Designing a Minibinder for an Aspergillus F-box Domain Protein

A tyrosine stood out from a helix near the end of the target chain, with a methionine one turn before it and an arginine one turn after. The target was an F-box domain protein from Aspergillus, possibly a single domain of it, and the binder was a helical miniprotein of 88 residues. All structures and effects described here were predicted by a model rather than measured, and real binding may differ.

Target sequence: MLTHIQHLPLELREKLALLPESPSREELYVLWTHLLQRYFPFPLHGSLPNLRDLPDETAVKYALGNHQDSESSHIALAVGREYGPFDRLSFLHVFCQAEPKEEWHLAEMQNKLKEEMMKSSHCQIARGRGMTIHGAIVVGREVEFYKMKRDGSFECMAWLAQEKKSLHILRDMRIITSHLMQISYEVRLCD

Starting binder sequence: NALKDLLEIVKEMLDDPDFDEDSLFEIAELILDIPEGDLSKKEKEVLSKVFAKLLAFFTAFDDDDDDGNEKAKKVAKDIIKILEDALS

Predicted complex (target, then binder):
């Protein structure tokens, strides 16, 4: 059992242990939706498997959007806070891609991620909110995190004293989950 | 009182001989589980300080660090101090 994932529940640890060296896009989708659901309890397949604060009416309600373009090299995930029927403000975008193919390149994914994050930022600002928008690009077993401030500045985050941008999903899971927890706490403070 | 309950739990965890680096993730999850409506603005500010200590540890964590458990105990003691000061 890998020591870097012991803080996760058994079901997630088992999914990580079974993840191949070159995971498919669908395997990444399954893993990341369950990982995100731990920190942003949104319904999945019409149900909520583990509810923090629900049905407490003061609890934050989350929703997951996903989009898979048959011509796109990635699956786009969007986690948002739900304020009512058809009233969602996304704050975290996760793009999942298997190992690069000849037609894939990181810059194209970064541009598409930036576009989605900017749409979310504009929606937040239109509602009088200045929340930082977060993004992630998952390629194989690695992830890079991004943030967009209210002024539209877009940057790739660096870790371990600015030495590391790409986090390994197994070895760096403690950093990954700590960042997800930070985002979750930011959402709770944003009113 | 959410801060008092959290303080008692953290003290019990720190006294457990099995306390380790992963115990700090449990503390962070306990904070995330507190209903927003149970927290005053001042309590939210206190918990933001506690959470900042936790995140600093997590982002600096190195699996090759032989004294990681002792560093985690230090963070837990810092958290206790923050909570005690807020409750005094």
């Amino acid at each position: 059992m890998l020591t870097h994932i012991q803080h996760l529940p058994l079901e997630l640890r088992e999914k990580l242990a079974l993840l191949p060296e070159s995971p498919s896009r669908e395997e990444l989708y399954v893993l990341w939706t369950h990982l995100l659901q731990r920190y942003f309890p949104f319904p999945l397949h019409g149900s909520l498997p583990n509810l923090r604060d629900l049905p407490d009416e003061t609890a934050v309600k989350y929703a997951l959007g996903n989009h898979q373009d048959s011509e796109s090299s990635h699956i786009a995930l969007a986690v948002g806070r739900e304020y009512g029927p058809f009233d969602r403000l996304s704050f975290l975008h996760v793009f999942c891609q298997a190992e690069p193919k000849e037609e894939w390149h990181l810059a194209e994914m970064q541009n598409k991620l930036k576009e989605e994050m900017m749409k979310s930022s504009h929606c937040q600002i239109a509602r009088g909110r200045g929340m930082t928008i977060h993004g992630a690009i998952v390629v194989g077993r690695e992830v890079e995190f991004y943030k967009m401030k209210r002024d539209g500045s877009f940057e790739c985050m660096a870790w371990l004293a600015q030495e590391k941008k790409s986090l390994h999903i197994l070895r760096d899971m403690r950093i990954i989950t700590s960042h997800l927890m930070q985002i979750s706490y930011e959402v709770r403070l944003c009113d | 009182n959410a801060l008092k309950d959290l303080l008692e739990i953290v003290k019990e965890m720190l006294d457990d001989p099995d306390f380790d680096e992963d115990s700090l993730f449990e503390i962070a999850e306990l904070i995330l589980d507190i209903p927003e409506g149970d927290l005053s603005k001042k309590e939210k500010e206190v918990l933001s300080k506690v959470f900042a200590k936790l995140l600093a540890f997590f982002t600096a964590f190195d699996d090759d660090d032989d004294d990681g458990n002792e560093k985690a105990k230090k963070v837990a003691k810092d958290i206790i101090k923050i909570l005690e000061d807020a409750l005094s």

In the starting model, the binder's second and third helices lay against that tyrosine, Tyr185, and its neighbours Met181 and Arg188. Acidic binder residues paired with the target's Arg38, Arg52 and Arg174. Each mutant was made from, and compared with, the best design at the time, called the parent sequence.

The thing to know about leucine 32 to alanine was that it greatly weakened the predicted interaction. In the parent sequence, this second-helix leucine rested against the target's Met181, Ser184, Tyr185 and Arg188, with a backbone hydrogen bond to the arginine. The mutant could not be placed reliably on the target, plausibly because a methyl group could not fill the same space. Leucine was kept.

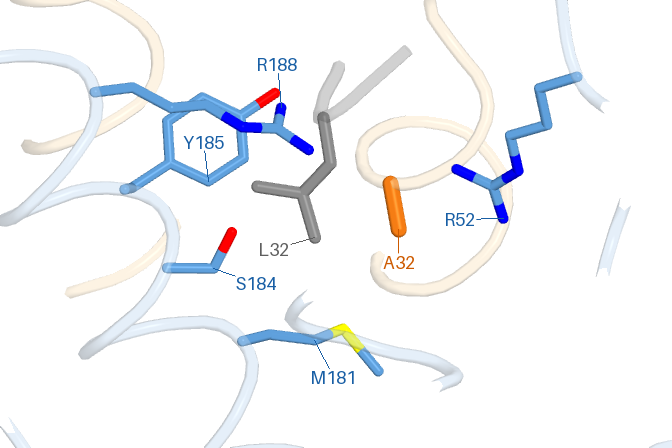
Leucine 32 to alanine, with the old side chain in gray, the new one in orange and target residues, including Met181, Tyr185 and Arg188, in blue. Only one of the repeated predictions is pictured each time, with dashes for its possible hydrogen bonds; only those that persist from model to model count as bonds in the text.

When it came to isoleucine 31 to leucine together with leucine 32 to aspartate, predicted binding got far worse. Both original residues had touched the target's Tyr185, and the mutant had no dependable docked position. A charge on a largely nonpolar surface was the likelier cause, although the two mutations were not separated. Neither was retained.

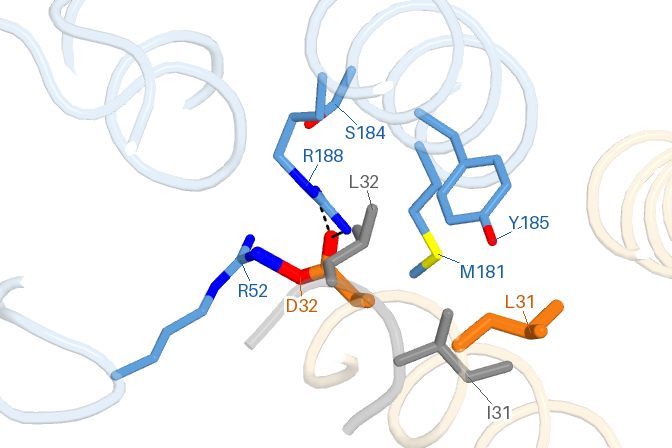
Isoleucine 31 to leucine and leucine 32 to aspartate, with target Met181, Ser184, Tyr185 and Arg188.

Predicted affinity for the leucine 55 to isoleucine mutant went up. This third-helix position lay against the target's Ser178 and Gln182 both before and after, so the contacts did not explain the gain. Branching closer to the backbone may simply have fitted the surface better. The mutant became the parent sequence.

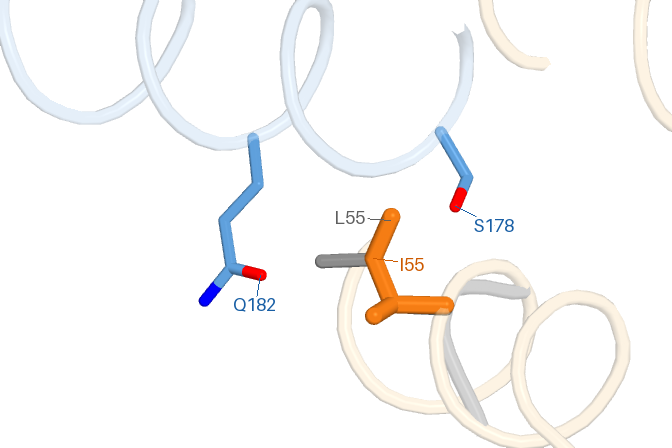
Leucine 55 to isoleucine, with target Ser178 and Gln182.

Aspartate 33 to serine was expected to leave the binder about as potent as the parent sequence. A salt bridge to the target's Arg52 gave way to a glancing contact with Arg188, and the binder's Glu36 came near the like-charged Asp191 of the target. The bridge therefore seemed to contribute little, as is common for ion pairs exposed to water. The parent sequence was unchanged.

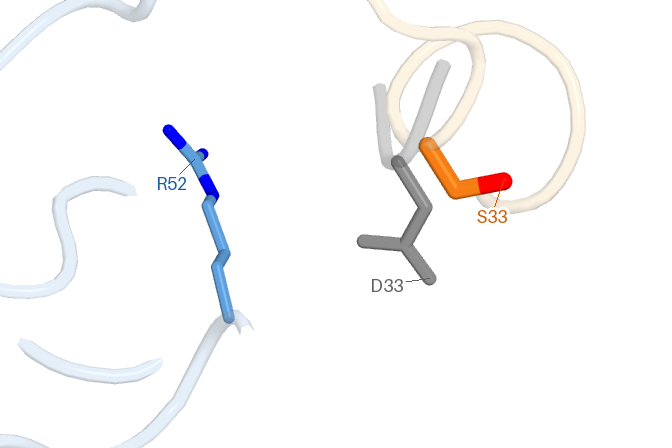
Aspartate 33 to serine, with target Arg52.

According to the structural model, leucine 32 to alanine, now made alongside Ile55, sharply decreased binding. Alanine reached only the target's Met181, losing Ser184, Tyr185 and the backbone hydrogen bond to Arg188. The binder also shifted: its Asp22 and Phe25 left the target's His7, its Glu29 moved onto that histidine, and Phe25 lost Met181 as well. Leu32 thus appeared to seat the whole helix, and it was kept.

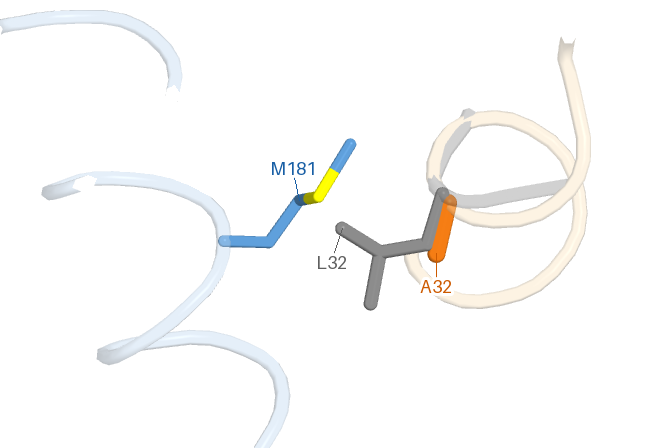
Leucine 32 to alanine, with target Met181 and the old binder superimposed on the new pose.

For proline 35 to tryptophan, the predicted verdict was far worse. Proline had only grazed the target's Asp56 and Thr58. Tryptophan leaned on the target's Arg188, while the binder's Glu36 paired with that arginine and its Glu29 reached Met181. However, the binder's Leu32 lost its Ser184 contact and backbone hydrogen bond, and Ile55 lost Ser178. The bulky ring seemed to gain new contacts at the expense of better ones, and it was discarded.

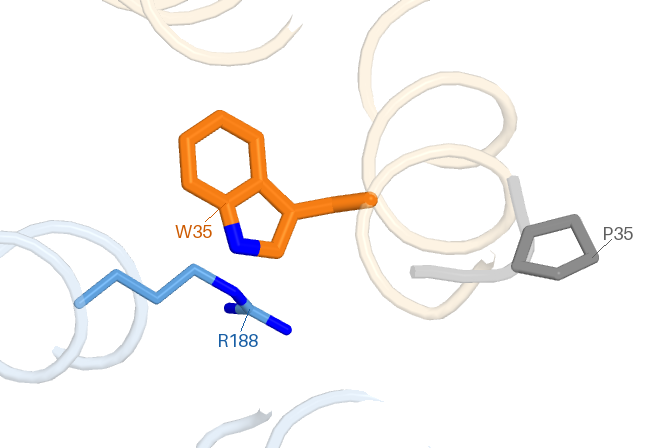
Proline 35 to tryptophan, with target Arg188 and the old binder superimposed on the new pose.

The main point about isoleucine 34 to valine was that it left the predicted interaction essentially alone. A marginal contact with the target's Arg188 became a backbone hydrogen bond. Such a bond needs no particular side chain, and isoleucine had made it in the starting model. Isoleucine stayed.

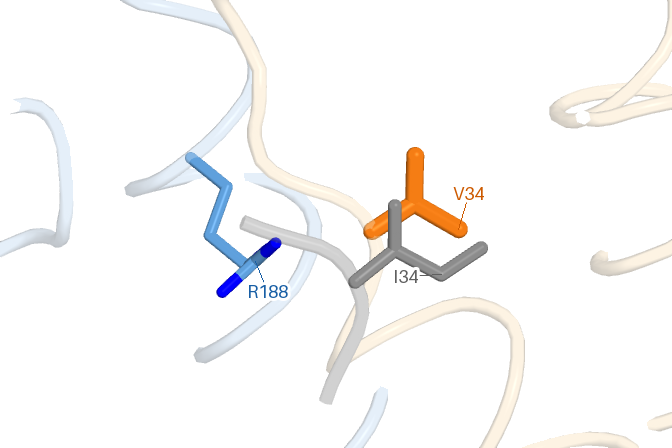
Isoleucine 34 to valine, with target Arg188.

As for proline 35 to alanine, modelled binding got far better. Where proline had skimmed the target's Asp56 and Thr58, alanine settled against Tyr185 and Arg188. The binder's neighbouring Glu36 also came to lie along Arg188 and formed a salt bridge with it. A small, helix-favouring residue probably allowed a close approach without the constraint of proline or the bulk of tryptophan. This mutant became the parent sequence.

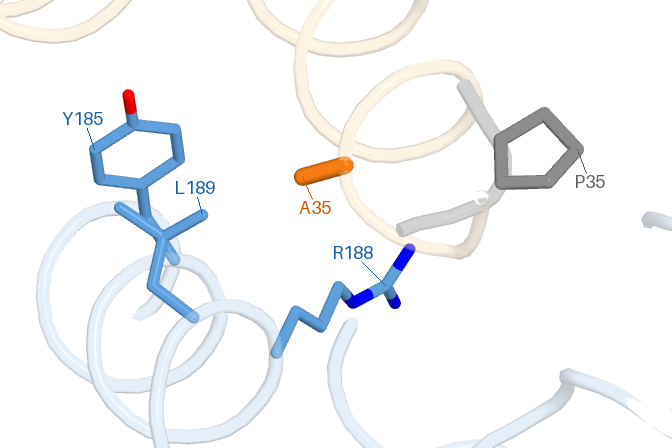
Proline 35 to alanine, with target Tyr185, Arg188 and Leu189 and the old binder superimposed on the new pose.

Predicted affinity for the glutamate 36 to tryptophan mutant went down steeply. Glutamate had made a salt bridge with the target's Arg188 and a hydrogen bond to the backbone of Val60. Tryptophan gave up both and spread over Tyr185, Arg188 and Leu189. The binder's Ile31 and Ala35 lost Tyr185, and its Glu21 lost a bridge to the target's Arg174, although its Phe61 gained contact there. The added nonpolar surface apparently could not repay these losses, and glutamate was kept.

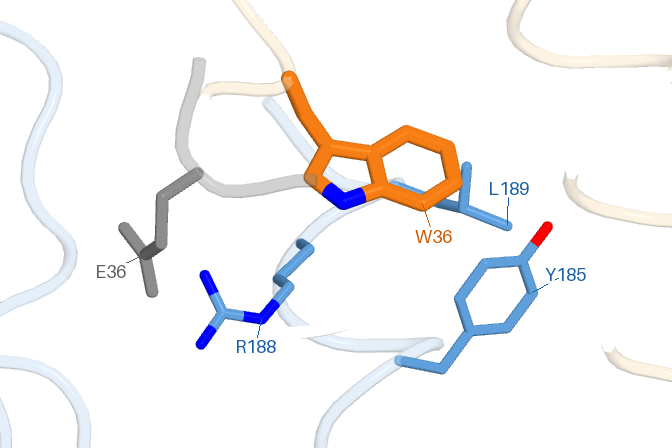
Glutamate 36 to tryptophan, with target Tyr185, Arg188 and Leu189 and the old binder superimposed on the new pose.

Leucine 32 to valine combined with glutamate 36 to glutamine was expected to render the binder less potent. Valine held the target's Tyr185 and Arg188 but no longer reached Met181 or Ser184. Glutamine stayed against Arg188 without the salt bridge or the hydrogen bond to Val60. Either the shorter side chain or the missing charge could have been responsible, and neither mutation was carried forward.

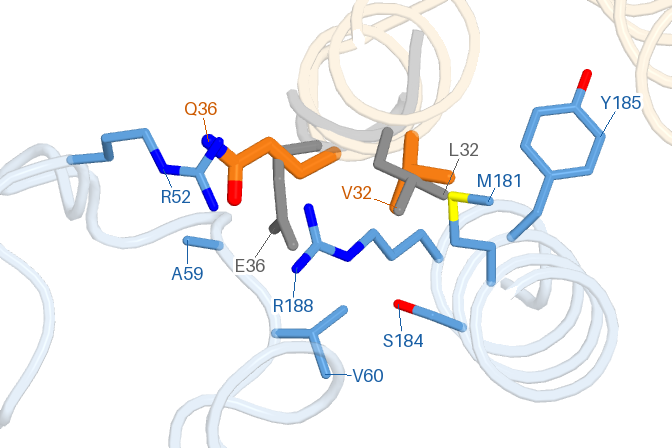
Leucine 32 to valine and glutamate 36 to glutamine, with target Val60, Met181, Ser184, Tyr185 and Arg188.

According to the model, aspartate 33 to glutamate left binding about the same. The longer acid lost the salt bridge to the target's Arg52 and only brushed Arg188. As with serine, the result suggested that this bridge was dispensable. The parent sequence stood.

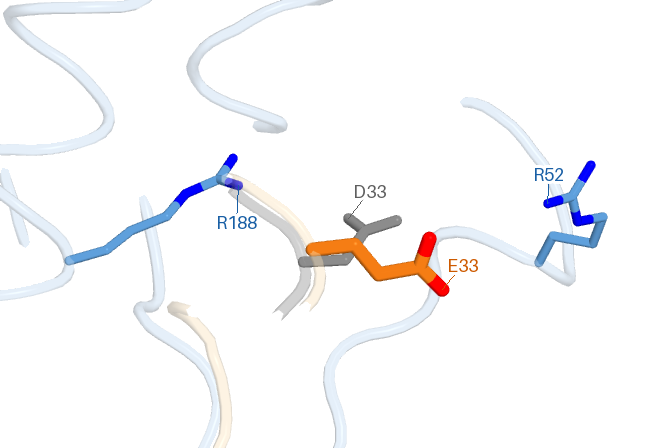
Aspartate 33 to glutamate, with target Arg52 and Arg188.

For glutamate 21 to serine together with glutamate 29 to aspartate, the computed verdict was better. Ser21 gave up a salt bridge to the target's Arg174, and the binder's Asp63 gained one with that arginine. Asp29 preserved the bridge to the target's Arg38 on a shorter side chain, while the binder's Phe58 lost contact with Met181. Less crowding of acids around Arg174, or a less flexible link to Arg38, might have helped, but neither mutation was tested alone. Both entered the parent sequence.

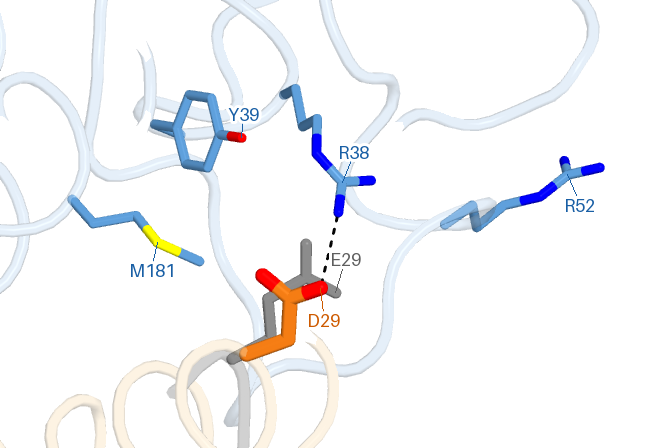
Glutamate 29 to aspartate, with target Arg38, Tyr39, Arg52 and Met181.

The thing to know about alanine 35 to proline was that it greatly weakened the predicted interaction. The restored proline left the target's Tyr185 and Arg188 and scarcely reached Asp56. The binder's Glu36 lost its bridge to Arg188 and its Phe51 lost Gln182, and a new backbone hydrogen bond from its Lys44 to Tyr185 did not compensate. This reversal supported the earlier result, and alanine remained.

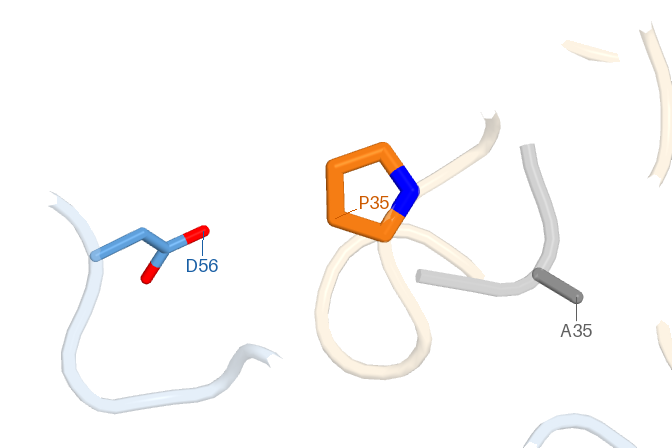
Alanine 35 to proline, with target Asp56 and the old binder superimposed on the new pose.

When it came to lysine 44 to phenylalanine, predicted binding got worse. Both residues rested on the target's Leu189 from the third helix, and phenylalanine even added a backbone hydrogen bond to Tyr185. The contacts did not account for the decline. Lysine was kept.

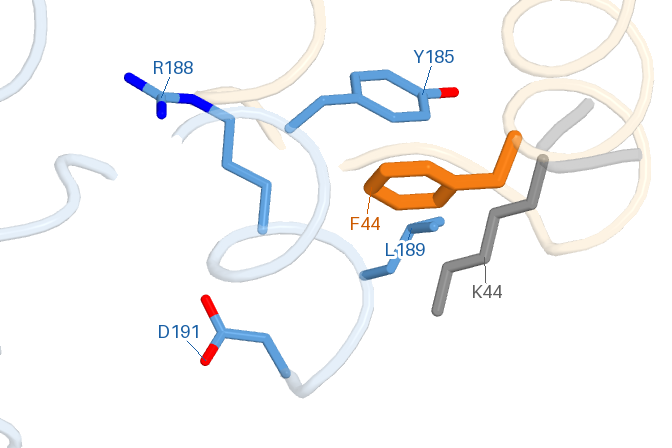
Lysine 44 to phenylalanine, with target Tyr185, Arg188, Leu189 and Asp191.

Predicted affinity for the mutant carrying leucine 32 to isoleucine and phenylalanine 51 to leucine fell a long way. Ile32 touched only the target's Arg188, without leucine's backbone hydrogen bond or its contacts with Met181, Ser184 and Tyr185. Leu51 kept Tyr185 but lost Met181 and Gln182, and the binder's Ser48 no longer touched or hydrogen-bonded to Tyr185. The blame could not be divided, but since both replacements were hydrophobic, size and shape seemed to matter. Both were discarded.

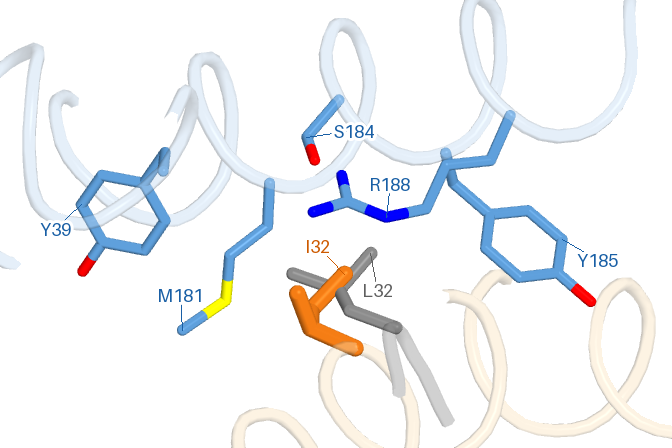
Leucine 32 to isoleucine, with target Tyr39, Met181, Ser184, Tyr185 and Arg188.

Aspartate 29 to leucine was expected to leave the binder about equally potent. Leucine exchanged the salt bridge with the target's Arg38 for contact with Tyr39. The binder's Ser21 and Glu36 gained hydrogen bonds to the target's Arg174 and Tyr62, respectively, and its Phe58 regained Met181, while its Asp63 lost the bridge to Arg174. Gains and losses may have cancelled, and aspartate stayed.

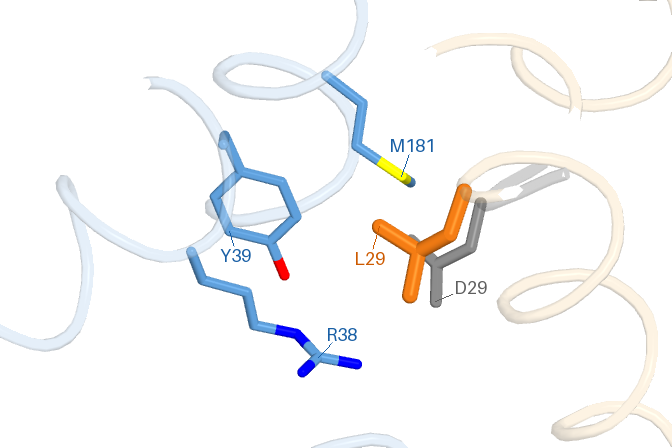
Aspartate 29 to leucine, with target Arg38, Tyr39 and Met181.

According to the structural model, aspartate 63 to glutamate left binding largely unaffected. This loop residue kept its contact and hydrogen bond with the target's His4 but lost its salt bridge to Arg174, which suggested that the bridge was not essential. The mutation was not adopted.

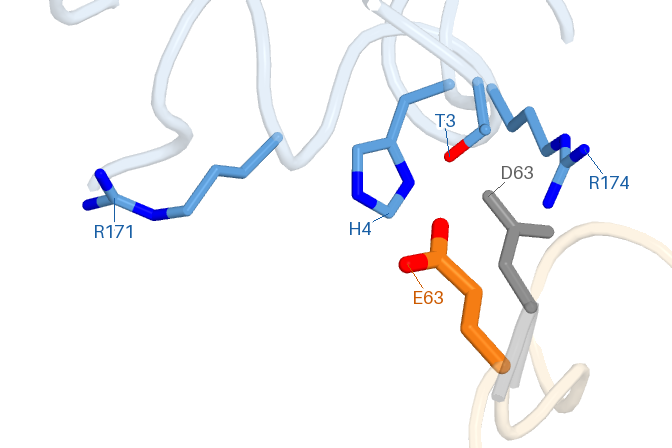
Aspartate 63 to glutamate, with target Thr3, His4, Arg171 and Arg174.

For phenylalanine 58 to tryptophan, the predicted verdict was worse. Either ring lay against the target's Ser178, so the contacts offered no clear explanation, though the larger one may have been harder to accommodate. Phenylalanine was retained.

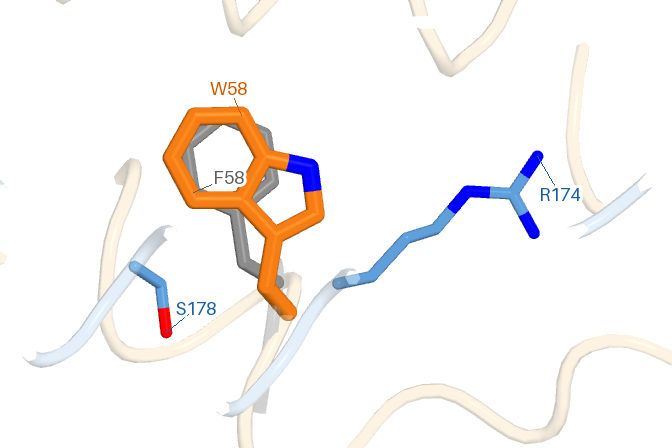
Phenylalanine 58 to tryptophan, with target Arg174 and Ser178.

The best design overall carried glutamate 21 to serine, glutamate 29 to aspartate, proline 35 to alanine and leucine 55 to isoleucine. It was predicted to bind far better than the starting sequence, and its interface was modelled with confidence.

Final binder sequence: NALKDLLEIVKEMLDDPDFDSDSLFEIADLILDIAEGDLSKKEKEVLSKVFAKLIAFFTAFDDDDDDGNEKAKKVAKDIIKILEDALS

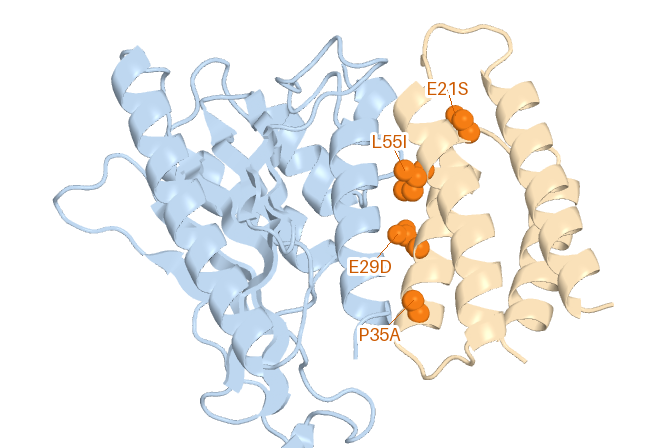
The final complex, with the target in pale blue, the binder in pale orange and the side chains that differ from the start as orange spheres.

Taken together, the predictions favoured a close fit around the target's Met181, Tyr185 and Arg188. On the binder, that meant leucine at position 32, a small alanine at 35 and glutamate at 36 to pair with the arginine. Ile31, Ser48 and Phe51 completed the surface around the tyrosine, and Phe25 spanned the target's His7, Arg174 and Met181, although none of these was tested alone. Along the third helix, the model preferred lysine to phenylalanine at 44, isoleucine to leucine at 55 and phenylalanine to tryptophan at 58. Positions 29, 33, 34 and 63 tolerated the replacements tried, even where a salt bridge was lost. The predictions argued most strongly against shrinking Leu32, placing proline at 35, or crowding the target's Arg188 with tryptophan at 35 or 36.